Scientist: The target is a DUF4398 domain-containing protein from a Bdellovibrionales bacterium, possibly just one domain, and the binder is a 91-residue minibinder.

Target: MKILKWADIKKLSAFFILVLLSACAGPKPAEELVLAKVALEAAKEVGAASAASGYWYRAEENYRKGQEALKSNYNYDAREFFIQAKNYAEKAENSTRLKKFKSGESYP

Starting binder: MRWWWWWWWWWLRRLRRRRRRRQLRMQVRRMFRNPSNRRDAIRLLRRLIRKRRKRRGRRASREEVEEEVRSMDPDSMMELLYRMLKDLLEV

Where is the site?

Colleague: It covers the target's P27–P29 loop, the helical face from A30 to E45, and nearby Y63, Q67, L70 and N73. All structures and outcomes here are computed predictions, not measurements. Each variant mutates the incumbent, the best binder so far.

Scientist: True or false: R19Q+D40S+A41R binds less tightly than the starting binder.

Colleague: True, in the prediction. No reliable pose emerges, so the starting binder stays. Helix 1's R19 grazed target A23; in helix 2, D40 lay against target L35 and V38, and A41 brushed V34. A long, charged arginine may fit poorly beside that valine.

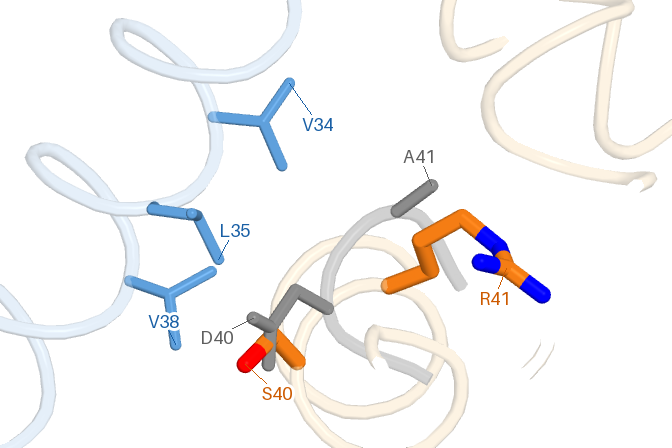
D40S and A41R near target V34, L35 and V38, with old side chains gray, new ones orange and target residues blue. The close-ups each come from a single predicted structure, whose polar contacts are dashed; the description keeps to bonds found in a majority of the models.

Scientist: Should I prioritize A41W+L44H+L88F?

Colleague: No, predicted binding falls, again without a dependable pose. Helix 2's L44 packed against target V34 and K37, and helix 4's L88 against L33. Polar histidine may cover that surface badly, or tryptophan may crowd it.

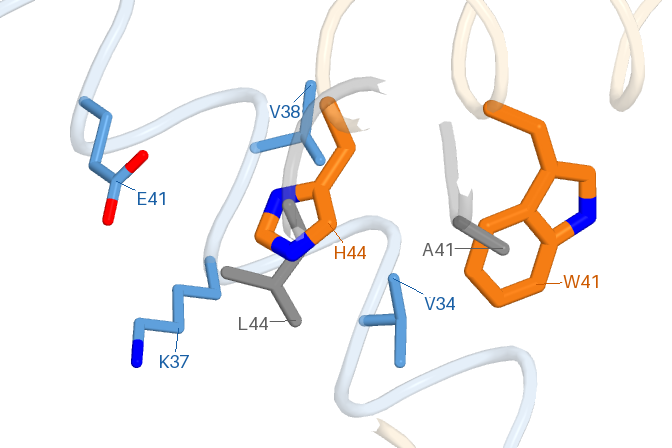
L44H and A41W near target V34, K37, V38 and E41.

Scientist: Is R20E+D75E+V91I predicted to strengthen or weaken binding?

Colleague: To strengthen it, making this the incumbent. Helix 1's position 20, previously out of contact, grazes target K28 and N73, and glutamate may suit that lysine's charge. Terminal I91 packs on K28 as valine did, and helix 4's position 75 stays clear. Binder Q27 also gains a hydrogen bond to target E31's backbone.

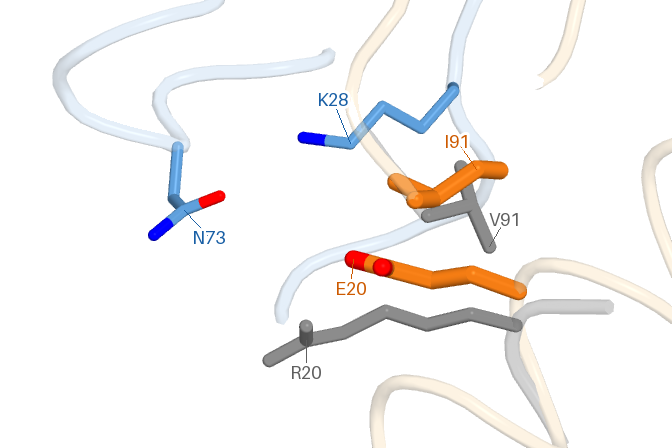
R20E and V91I near target K28 and N73.

Scientist: Would swapping the incumbent for L88Y improve our hit?

Colleague: Yes, a predicted improvement, and it carries forward. Tyrosine preserves leucine's packing against target L33 and adds a hydrogen bond to Q67. The likely advantage is a ring covering hydrophobic surface while its hydroxyl reaches a polar neighbor.

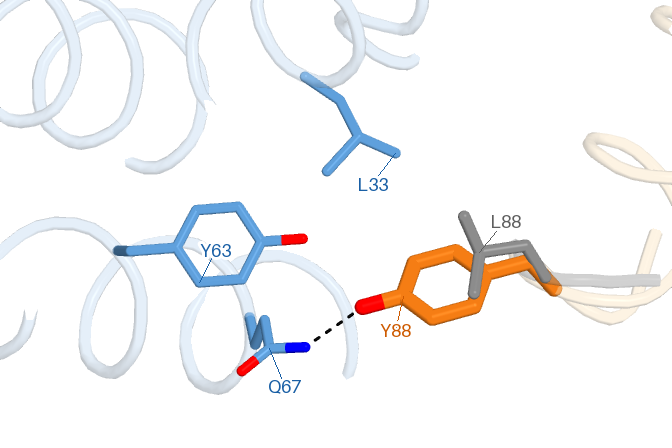
L88Y with target L33, Y63 and Q67.

Scientist: What's your verdict on R22M: help, hindrance or neither?

Colleague: Neither, as modelled, so it isn't kept. This helix 1 position makes no lasting target contact with either side chain.

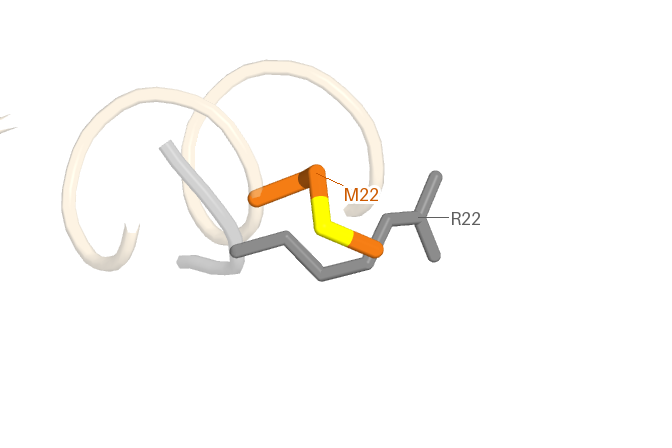
R22M, with no target residue close enough to draw.

Scientist: Is R19M+E20S+L44F an upgrade?

Colleague: No, a large predicted downgrade, and the binder docks differently. Position 19 moves from target A23 to V38, position 20 leaves K28, and position 44 loses V34. Phenylalanine may be too bulky for leucine's place, though any of the three could drive the shift.

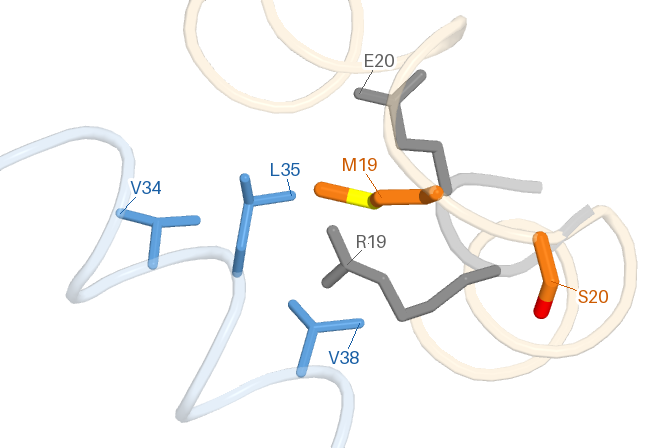
R19M and E20S near target V34, L35 and V38, with the old binder laid onto the new pose.

Scientist: True or false: L24Y+Q27Y+D40E+L44H binds less tightly than the incumbent.

Colleague: True, predicted binding is far weaker, with no credible pose. In helix 1, L24 brushed target A30, while Q27 hydrogen-bonded to the backbone of target K28, A30 and E31. Two tyrosines could overcrowd that spot, and helix 2's packing residues D40 and L44 change too.

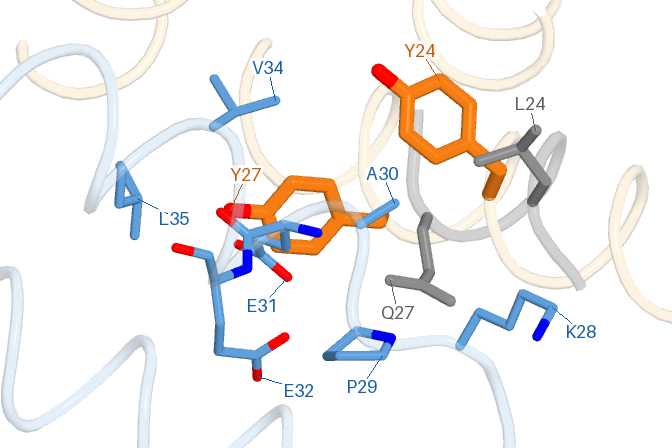
Q27Y and L24Y near target K28, A30 and E31, with the variant laid onto the earlier pose.

Scientist: Should I prioritize W8M?

Colleague: No particular reason; predicted binding is unchanged, and W8 stays. That helix 1 tryptophan rested on target F15, whereas methionine finds no stable partner. This outlying aromatic contact seems dispensable.

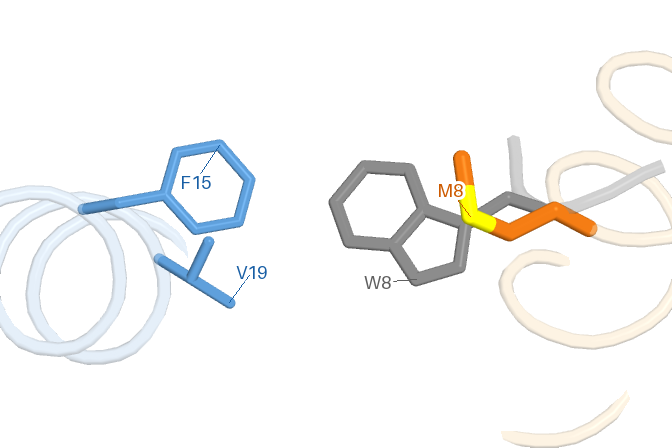
W8M near target F15 and V19.

Scientist: Does W5M+R16M+M31Y+D40F strengthen or weaken binding?

Colleague: It's predicted to weaken it greatly, leaving no trustworthy pose. In helix 1, W5 had no partner, R16 hydrogen-bonded to target N73, and M31 nestled against E31 and V34. Rigid rings at 31 and 40 may not fit against the target helix.

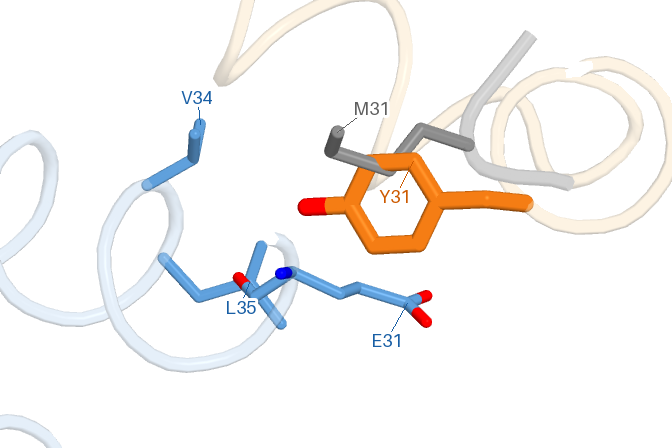
M31Y near target E31, V34 and L35, with the variant laid onto the earlier pose.

Scientist: Would switching to N37T+D40A+R47I+M78K improve our hit?

Colleague: Yes, predicted binding improves, giving a new incumbent. In helix 2, T37 gives up asparagine's hydrogen bond to target E31, and A40 only skims V34, L35 and V38. I47 still packs on target E41 but loses arginine's salt bridges to E41 and E45. Helix 4's position 78 remains out of contact.

Elsewhere, binder R62 pairs with target E45 and binder L44 regains K37, while I91 leaves target K28. Removing aspartate's charge from a hydrophobic patch may help, but no mutation is isolated.

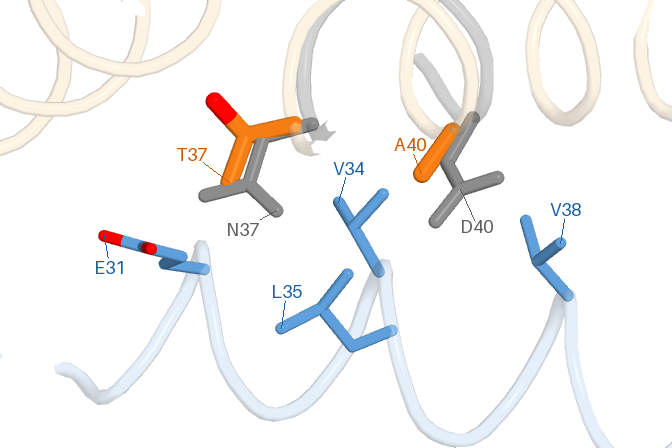
D40A and N37T near target E31, V34, L35 and V38.

Scientist: Is L89I a help, a hindrance or neither?

Colleague: Neither, by prediction, so leucine stays. This helix 4 position keeps target K28 and trades L70 for L33, while binder Q27 loses its bond to E31's backbone. One hydrophobic contact apparently substitutes for another.

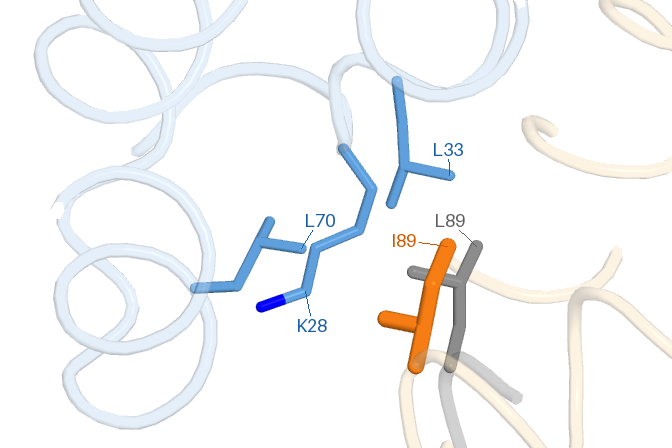
L89I with target K28, L33 and L70.

Scientist: Is R16L+E20T+A41E an upgrade?

Colleague: No, a steep predicted downgrade. Position 16 drifts from target N73 to S22, T20 packs on K28, and binder E41 grazes target V34 as alanine did. Binder Q27's bond to E31 and R62's bridge to E45 disappear. Placing charge beside V34 while removing it near K28 could be costly.

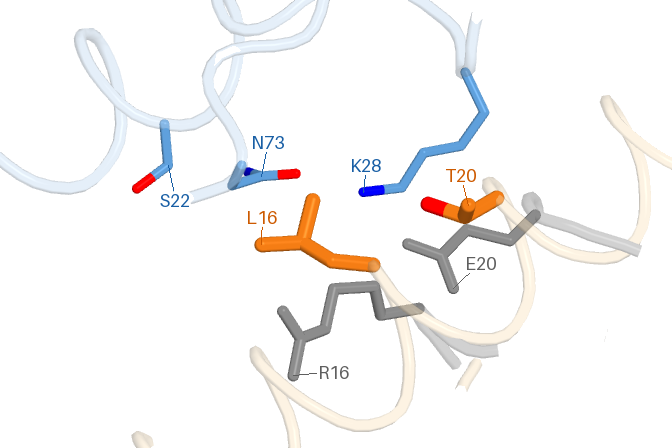
E20T and R16L near target S22, K28 and N73.

Scientist: True or false: Q23F+R30K+M31V+L85I binds less tightly than the incumbent.

Colleague: True, much less tightly in the prediction. In helix 1, position 23 loses target P27, position 30 loses its salt bridge to E31, and position 31 slips from V34 toward A30. Helix 4's position 85 exchanges target V34 for L33, and binder Q27 loses all its backbone bonds. The β-branched replacements may lack the reach to cover V34.

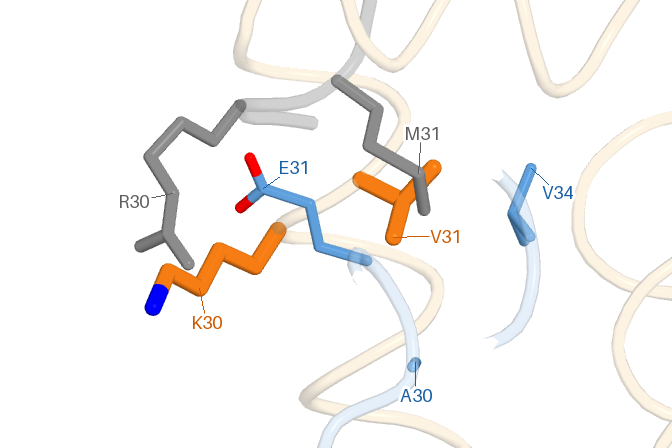
M31V and R30K near target A30, E31 and V34.

Scientist: Should I prioritize Q27N+R62T+Y88E?

Colleague: No particular reason; predicted binding holds level, and the incumbent stays. The shorter N27 loses glutamine's backbone bonds, and helix 3's T62 loses target E45. E88 still packs on target L33, replacing hydrogen bonds to Y63 and Q67 with a salt bridge to K37. That bridge, plus new packing by binder M31 and L89 around target A30, may compensate.

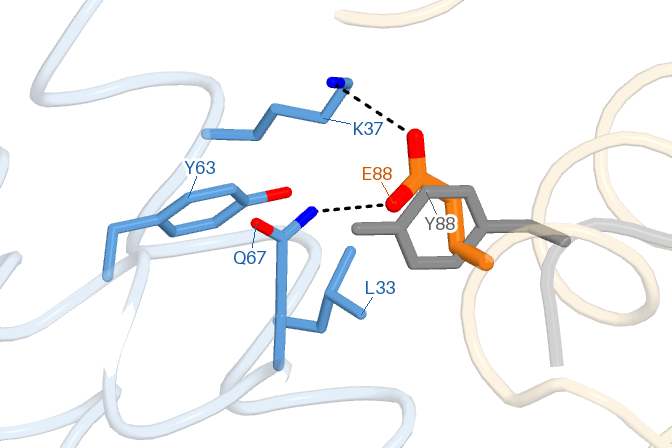
Y88E with target L33, K37, Y63 and Q67.

Scientist: Does R16E+Q27R+R30N+R43V strengthen or weaken binding?

Colleague: It's predicted to weaken it. R27 trades the backbone bonds for a salt bridge to target E32, and N30 loses E31. Position 16 still grazes target N73, and helix 2's position 43 still packs on V38. Arginine may fit poorly where glutamine tucked against the backbone.

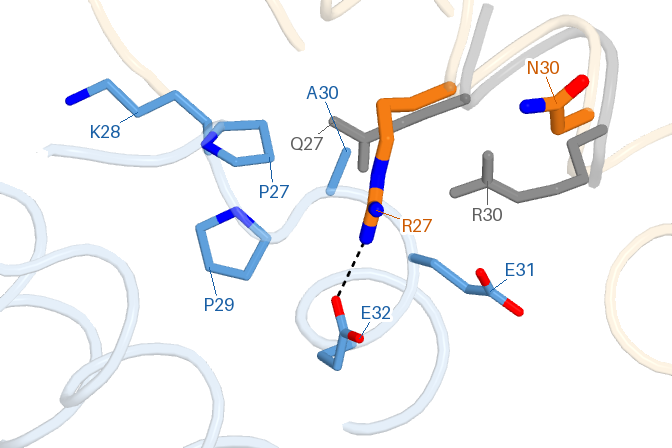
Q27R and R30N near target K28, A30, E31 and E32.

Scientist: Would adopting M31N+L44V+K51S+Y88S improve our hit?

Colleague: No, it's a major predicted setback, with no convincing pose. Helix 2's K51 bridged to target E41, albeit near positively charged K37. Shrinking M31, L44 and Y88 together probably strips much of the cover from target L33 and V34.

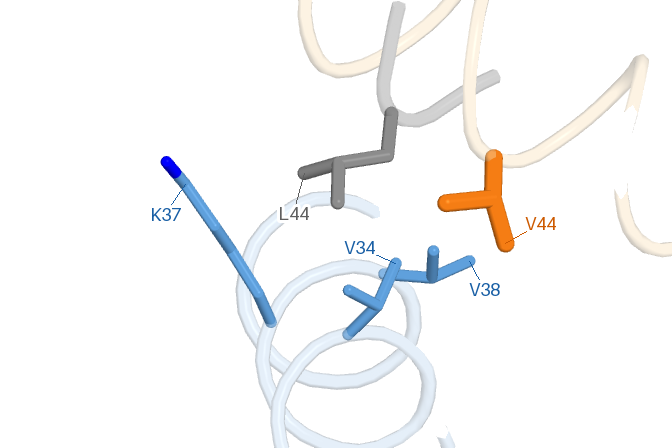
L44V near target V34, K37 and V38.

Scientist: What's your verdict on L12F+Q23E+A40Q+R46E?

Colleague: Neither help nor hindrance in the prediction, so none is kept. Helix 1's F12 picks up target V19, and E23 retains glutamine's packing on P27. Q40 rests on target L35 where alanine only skimmed, and helix 2's position 46 stays clear. The extra packing brings no evident net gain.

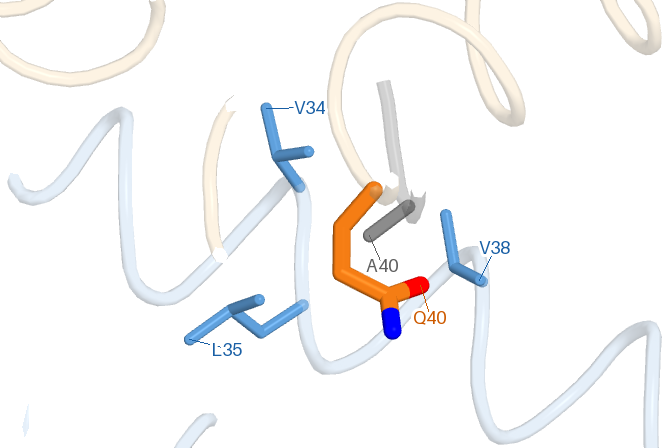
A40Q near target V34, L35 and V38.

Scientist: Is W11H+R30E+L48W+S76E an upgrade?

Colleague: Yes, a predicted upgrade, and it becomes the incumbent. Positions 11, 48 and 76, in helices 1, 2 and 4, lack steady target contacts before and after. Position 30 loses its salt bridge to target E31. Binder M31 gains target A30, but Q27's bond to E31 and R62's bridge to E45 go. The contacts don't explain the improvement.

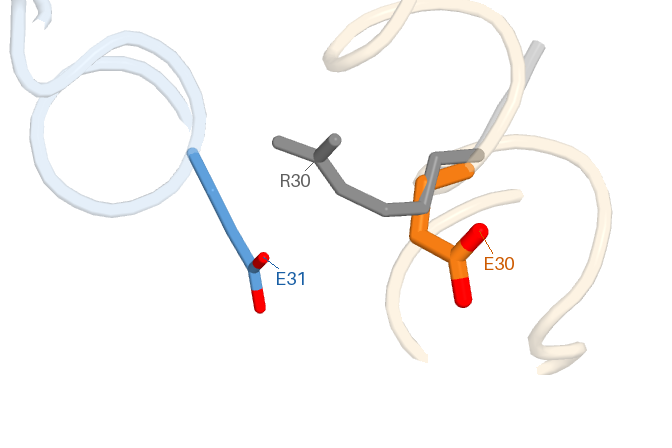
R30E near target E31.

Scientist: True or false: L24S binds less tightly than the incumbent.

Colleague: True, predicted binding drops, so leucine stays. It only brushed target A30, and serine brushes K28 instead. Yet binder Q27 loses its bond to A30, and Y88 its bonds to Y63 and Q67, although L89 gains A30. Leucine may help hold those binder side chains in position.

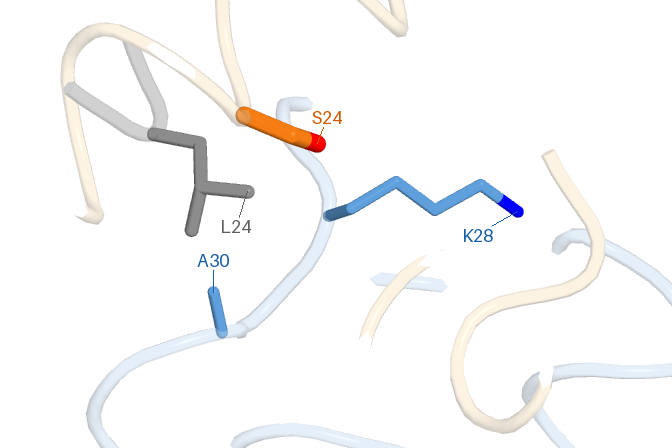
L24S near target K28 and A30.

Scientist: Which design comes out best?

Colleague: The one combining R20E+D75E+V91I, L88Y, N37T+D40A+R47I+M78K and W11H+R30E+L48W+S76E. It is predicted to bind far better than the start, with a confidently modelled interface.

Final binder: MRWWWWWWWWHLRRLRRRRERRQLRMQVREMFRNPSTRRAAIRLLRIWIRKRRKRRGRRASREEVEEEVRSMDPEEMKELLYRMLKDYLEI

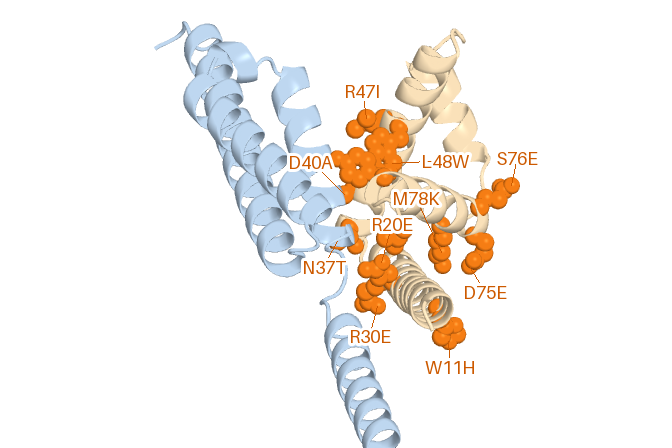
The final complex, with the target pale blue, the binder pale orange and side chains differing from the start as orange spheres.

Scientist: What does this target want from a binder?

Colleague: The predictions favor hydrophobic cover on the target helix, with polar contacts around it. Binder M31, L44 and L85 surround target V34, and every variant replacing one fares worse, though always alongside other mutations. Binder Y88 is the one isolated gain, packing on target L33 and hydrogen-bonding to Y63 and Q67.

At the target loop, the predictions favor binder Q27's amide against the backbone, L24 in support, Q23 on P27, and leucine or isoleucine at 89 against K28. At the other end, binder I47 packs on target E41, while R43 covers V38 and pairs with E45. Individual polar contacts seem replaceable, and outlying binder positions 8 and 22 accept methionine.

The predictions argue against serine at binder position 24. More tentatively, they disfavor bulky or charged residues at 41, tyrosine or arginine at 27, and rings or shorter side chains at 31 and 44.